Design review of a minibinder against a LysR substrate-binding domain

The starting design, a 66-residue minibinder, laid one strand between two strands of a LysR family substrate-binding domain-containing protein from Gilliamella. A second strand paired with the target alongside it, and two helices flanked the site. All structures and outcomes here came from computation, and none was measured.

Target sequence: MWLEQFSNCSPNCEIRLNHLPSSIQIDMLLEGSLQIGFVRLPVDSNLTTQSICQEMLALAIPENCHKDLSNILQKILNYYPLYQLDSNTYPCLTEQTELFLQNNQLSDHKIFVQGDMTTLLALVARGNAVAFIPQSMRQFLPVKVKLLTPEQNNIQWEIVMAWNSKINNDYRDNFIKIVNAHN

Starting design: MPPRRPQTRLGGVLVTPPPRNPEEEREVREQVREENRESDRLRIVVAVADPANQRFIAHLLQELLR

A model of the two together, with the target as the first chain:
């Protein structure tokens, strides 16, 4: 239904998704070179925002993680190698992970680095790693991977959609209407 | 499709890989600006601050396009 609705209103429009830091997105939204950004708060007050979701960390662990470990984060981190994605490519996730470890007195664990999410999750599926990832990944996990959501001292952040309402763009506005109609 | 950075299609959404260093970030910035200026086809150029959210955001966009 919304695909037909969007296509009928925007037959020559295509959606391109790029990765840019929030500060760069804010500048580009203000200048009009970016139409929509998905960023964390805070956002420049001259931009319009809409909340998309509340994000939090979860620990990706093997499905067959030994039951003696399953609810005890410190034991899991002592048993499995802890991996993290490359901090240059994934600066937000790695910052939040390091803050979580610091807040929970777990900063002394060795952290291995993997360059991409798919390979990381394959290592977890084989029982060769654990890693912190966004909880929103829950529905996209390999079969042999499950999430453990920390119940104490977890890190949460809000993802917002941001745009510059002072710049006219009918395709952007129609897209925003469709997003609002389905939330 | 012009060969700047390789792109992957996830349903109706064309995705540019996350930059791994400041030089690639600059290339993404320039690509977004060039895409915004290109002539006969309007584009909705979208960006995600955390690449770890790429799959979630792409999924949301795909659901909206269905």
């Amino acid at each position: 239904m919304w695909l037909e609705q969007f296509s009928n209103c925007s037959p020559n429009c295509e959606i391109r998704l790029n990765h840019l830091p929030s500060s760069i997105q804010i500048d580009m939204l203000l200048e009009g070179s970016l139409q929509i950004g998905f960023v964390r708060l805070p956002v420049d007050s001259n931009l319009t925002t809409q909340s998309i979701c509340q994000e939090m960390l979860a620990l990706a662990i093997p499905e067959n993680c030994h039951k003696d470990l399953s609810n005890i984060l410190q034991k899991i981190l002592n048993y499995y190698p802890l991996y993290q994605l490359d901090s240059n490519t994934y600066p937000c996730l790695t910052e939040q992970t390091e803050l979580f470890l610091q807040n929970n007195q777990l900063s002394d664990h060795k952290i291995f680095v993997q360059g991409d999410m798919t390979t990381l999750l394959a290592l977890v599926a084989r029982g060769n790693a654990v890693a912190f990832i966004p909880q929103s990944m829950r529905q996209f996990l390999p079969v042999k991977v499950k999430l453990l959501t920390p119940e104490q001292n977890n890190i949460q952040w809000e993802i917002v959609m941001a745009w510059n309402s002072k710049i006219n763009n009918d395709y952007r506005d129609n897209f925003i209407k469709i997003v609002n109609a389905h939330n | 499709m012009p060969p700047r950075r390789p792109q992957t299609r996830l349903g109706g959404v064309l995705v540019t890989p996350p930059p791994r260093n400041p030089e690639e970030e600059r290339e993404v910035r320039e690509q977004v600006r060039e895409e915004n200026r290109e002539s006969d086809r309007l584009r909705i150029v979208v960006a995600v601050a955390d690449p770890a959210n790429q799959r979630f955001i792409a999924h949301l966009l795909q659901e909206l396009l269905r």

Each variant was built on and compared with the current lead, initially the starting design. Swaps always refer to the binder.

The first variant was P17R/D50I. P17 only grazed the target's H19, while D50 lay against the target's C92 and hydrogen-bonded to the backbone of its L93. The calculation strongly disfavored the pair, and no reliable pose emerged. Isoleucine cannot make that side-chain bond, though either swap could have been responsible.

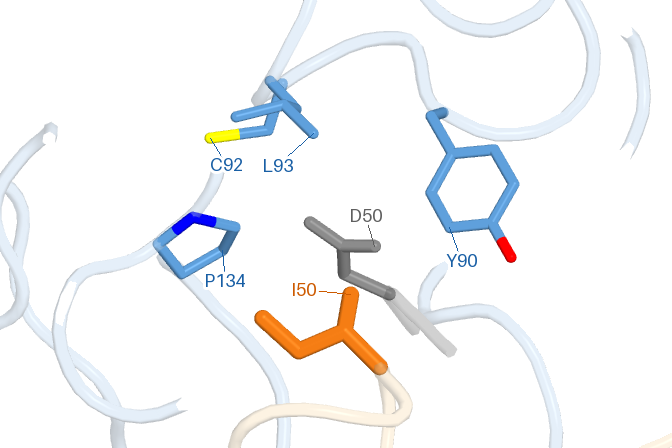
D50I near the target's Y90, C92, L93 and P134, with the old side chain gray, the new one orange and target residues blue. Only one of the repeated predictions is pictured each time, with dashes for its possible hydrogen bonds; some don't hold up in repeat predictions, and the text doesn't count them.

P19S/V46K changed a proline resting on the target's H19 and a strand valine touching the target's I36 and F38. It was disfavored, with no dependable placement. Pushing a charged lysine among hydrophobic side chains was a plausible cost.

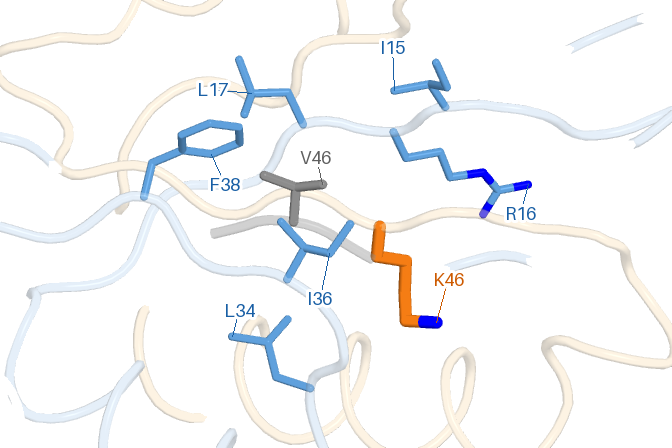
V46K beside the target's L17, I36 and F38.

In Q7V/V15A/P18N, the original residues brushed the target's R16, leaned on its L17, and met its H19 and T89, respectively. The calculation disfavored this variant and could not place it with confidence. A smaller side chain at 15 and a looser loop at 18 may both have mattered.

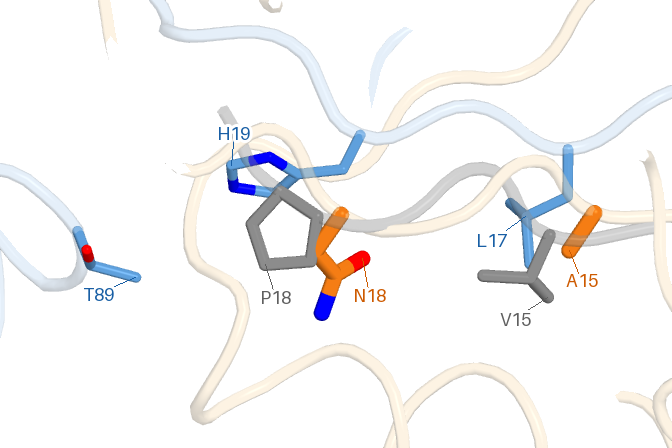
P18N and V15A with the target's L17, H19 and T89.

R33N/L64E replaced an arginine salt-bridged to the target's E31 and a leucine nestled against the target's W2, F175 and V179. It was disfavored, and its pose was uncertain. Losing an ion pair and charging a hydrophobic contact were both possible causes.

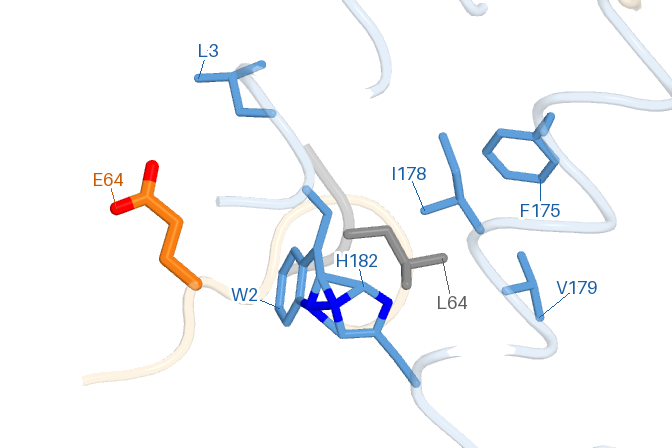
L64E, laid onto the earlier pose, near the target's W2, F175 and V179.

Next came R20E/N36D. R20 touched the target's T89, and N36 hydrogen-bonded to the target's Q35 and G32 backbone. The variant was heavily disfavored by the calculation, leaving no trustworthy pose. Aspartate lacks asparagine's hydrogen-bond donor, which might explain part of this.

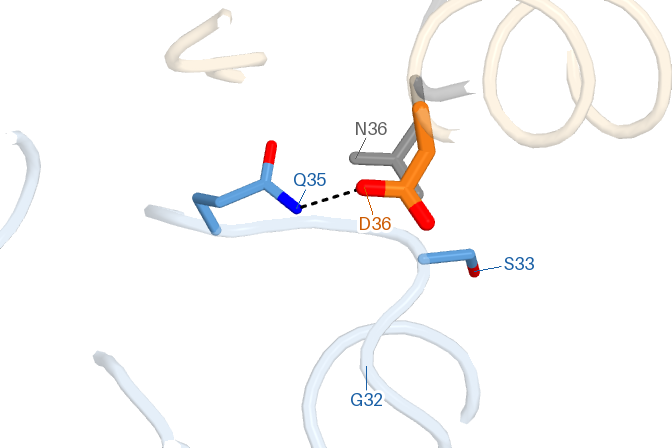
N36D by the target's G32, S33 and Q35.

R55H altered a residue in the second helix that lay against the target's F140. The calculation favored it, and it became the current lead. Histidine kept that contact and added the target's M137, although two hydrogen bonds elsewhere disappeared. A compact ring probably suited this nonpolar patch better than a long, charged chain.

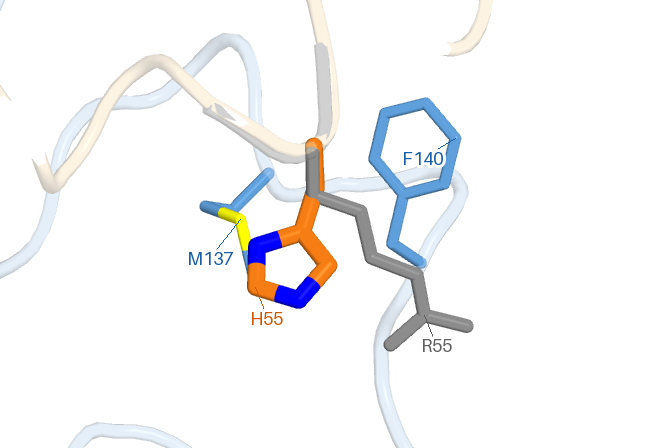
R55H against the target's M137 and F140.

P18K replaced the loop proline touching the target's H19 and T89. This was strongly disfavored. Lysine retained both contacts and even hydrogen-bonded to the target's Y90, but the binder's nearby T16 lost its bond to the target's H19. Proline's rigidity may have been worth more than the added bond.

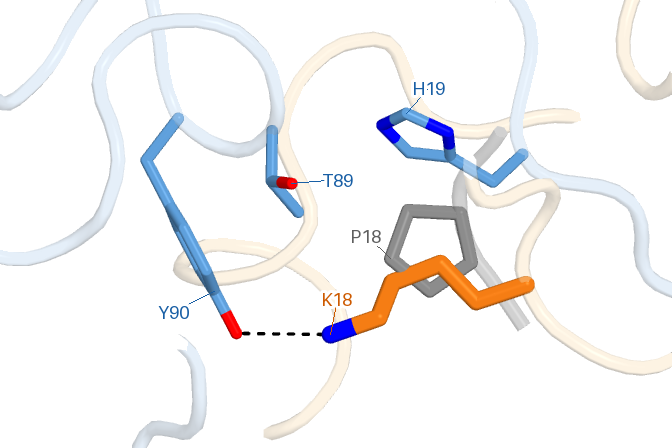
P18K with the target's H19, T89 and Y90.

V15Q changed the strand valine leaning on the target's L17. The calculation disfavored it by a wide margin and found no convincing pose. Together with the earlier alanine variant, this suggested a need for a branched, hydrophobic side chain that supports the strand.

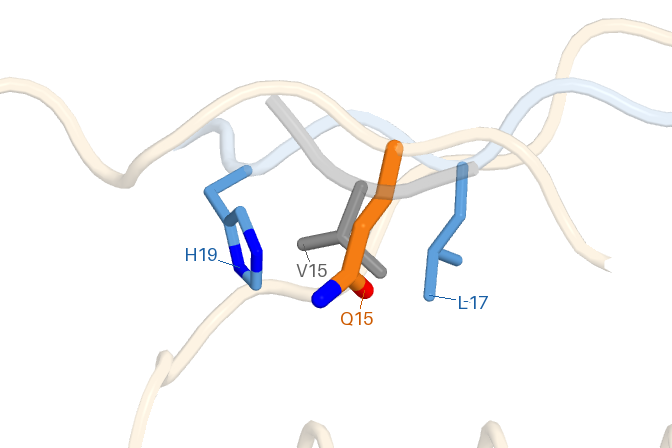
V15Q beside the target's L17 and H19.

E25A/S39D involved two residues of the first helix, one touching the target's P21 and the other hydrogen-bonded to the target's Q35. The pair was disfavored. Alanine still reached P21, whereas aspartate lost the bond and sat near the target's E14, so charge repulsion was the likelier problem.

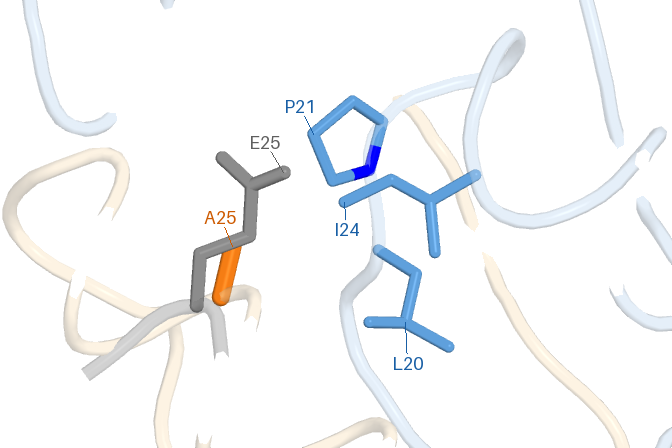
E25A near the target's L20, P21 and I24.

In E35K/I44S, the glutamate had formed a salt bridge with the target's R16. The isoleucine had touched the target's C13 and Y171 while pairing through its backbone with the target's E14 and R16. The calculation strongly favored this variant, making it the current lead.

The binder's K35 now faced the like charge of the target's R16, and S44 rested against the target's E14 and R16. More tellingly, the inserted strand had slid by one residue: the binder's V45 took over the pairing of position 44, and A47 that of V46. Removing the bulky isoleucine may have allowed a better-fitting register, though neither swap was tested alone.

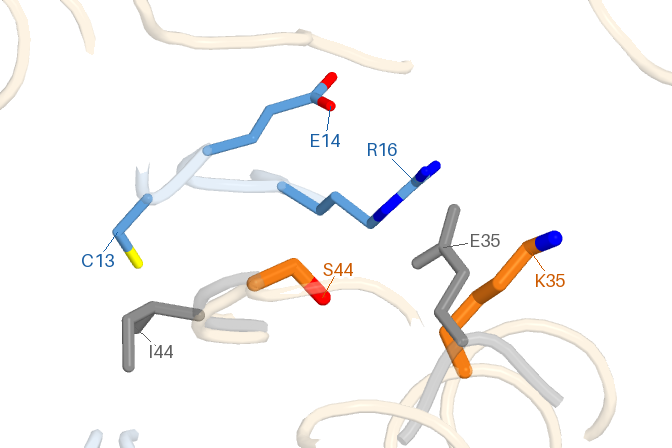
I44S and E35K near the target's C13, E14 and R16, with the old binder laid onto the new pose.

N53R lengthened a loop residue in contact with the target's I159. It was sharply disfavored by the calculation. Arginine still touched I159, so the contacts offered no clear explanation.

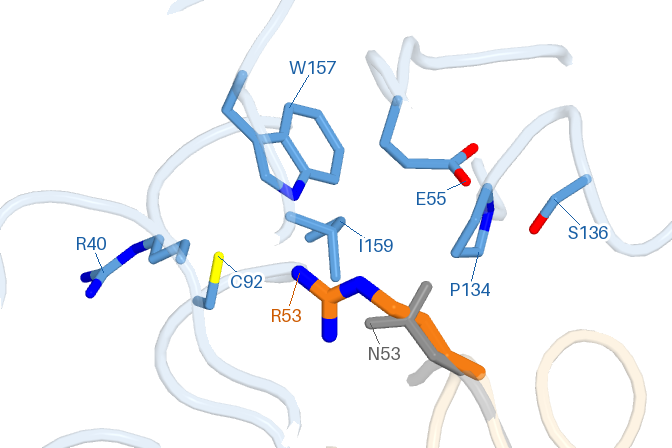
N53R among the target's R40, E55, W157 and I159.

A47R/E63D changed an alanine that paired with the target's R16 and N18 and touched its I36, plus a glutamate just reaching the target's H182. The calculation strongly disfavored the variant, and no credible pose was found. The inserted strand probably had no room for arginine there.

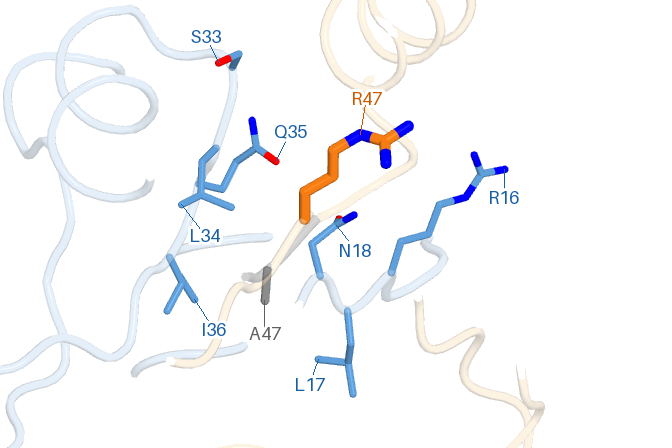
A47R amid the target's R16, L17, N18 and I36.

K35E/D50E/N53Q combined three swaps. K35 sat near the target's R16, D50 by now hydrogen-bonded to the target's S22 and F38 backbone, and N53 touched the target's I159. The combination was favored and became the current lead, with I44S and R55H carried along.

Restoring the binder's E35 recovered the salt bridge with the target's R16 and a hydrogen bond to its N18. E50 kept the S22 bonds and reached the target's P21, without the F38 bond, while Q53 added a bond to the target's E55. Better polar matching likely helped, but the credit could not be divided. The result also hinted that K35 had not driven the earlier gain.

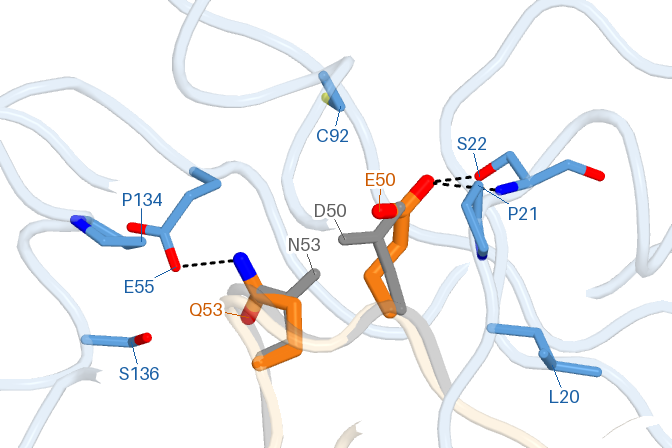
D50E and N53Q near the target's P21, S22 and E55.

R43G/P51E removed an arginine that hydrogen-bonded to the target's N12, E14 and Y171, and a proline seated against the target's H19, L20 and Y90. The calculation heavily disfavored it. The pose moved, glycine made almost no contact, and E51 formed a salt bridge with the target's R40. The binder's S44 now paired with the target's E14 and R16, suggesting that the strand had slipped back toward its old register.

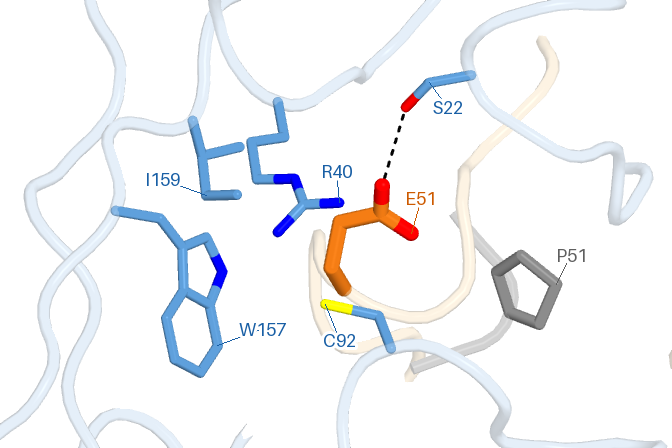
P51E near the target's S22, R40, C92 and W157, with the old binder laid onto the new pose.

In E50R/A52V/L61Y, the glutamate had bonded to the target's S22, the alanine had fitted against its Y90, L93 and P134, and the leucine had met its I15, L17, F38 and F175. This variant was strongly disfavored. Arginine lost the S22 bonds and approached the target's positive R40, and valine kept only Y90. Tyrosine bonded to the target's C13 backbone but gave up L17 and F38. Repulsion and poorer packing could each have contributed.

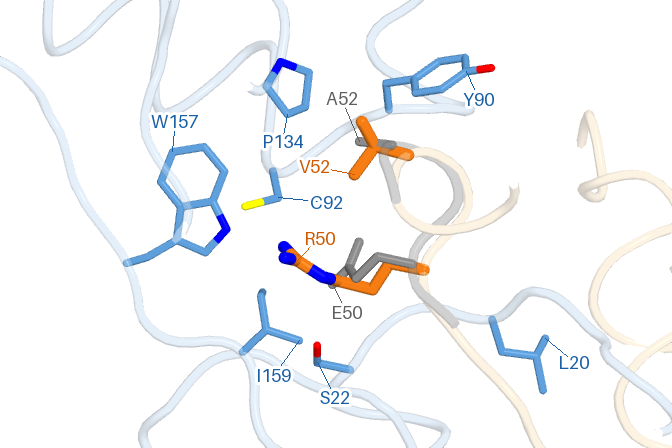
E50R and A52V near the target's S22, Y90 and P134.

I57V trimmed a helix residue lying against the target's L17 and F38. The calculation was essentially indifferent, so the current lead stood. Valine preserved both contacts, suggesting that the extra carbon mattered little.

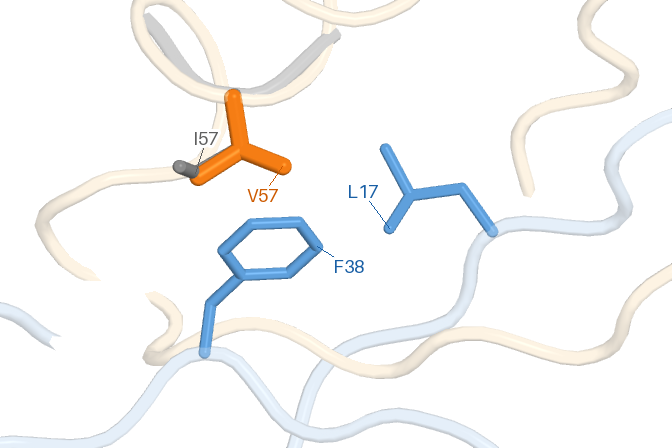
I57V against the target's L17 and F38.

The best design overall carried I44S/D50E/N53Q/R55H. The calculation strongly favored it over the start and predicted its interface with confidence.

Final design: MPPRRPQTRLGGVLVTPPPRNPEEEREVREQVREENRESDRLRSVVAVAEPAQQHFIAHLLQELLR

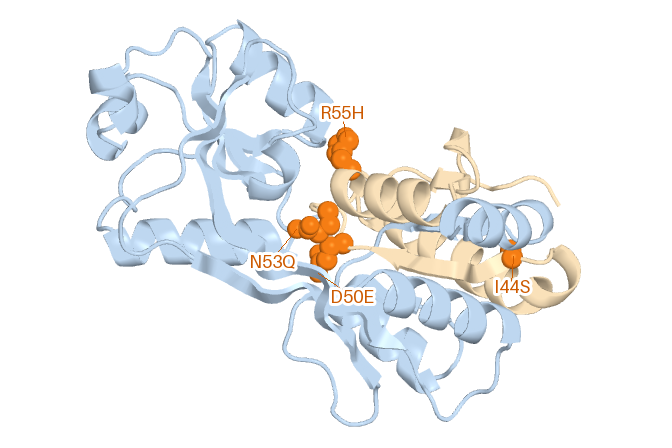
The final complex, with the target pale blue, the binder pale orange and side chains that differ from the start as orange spheres.

Taken together, the predictions favored a binder strand paired on one side with the target's E14, R16, N18 and L20, and on the other with its I36 and F38. The preferred register came with serine at binder position 44, arginine at 43 and a small residue at 47. Hydrophobic side chains at binder positions 15, 57 and 61 covered the target's L17, with valine sufficient at 57. Histidine at 55 suited the target's M137 and F140, and the favored loops kept prolines at 18 and 51 and alanine at 52.

Among polar contacts, the predictions favored glutamate at binder position 35 facing the target's R16, glutamate at 50 by its S22, and glutamine at 53 by its E55, although these were tested together. The clearest swaps to avoid were V15Q, P18K and N53R. Combined variants also argued against charges within the inserted strand or at 64, and against aspartate at 36 or 39. An added hydrogen bond or salt bridge did not rescue variants that appeared to disturb the strand pairing or the packing around it.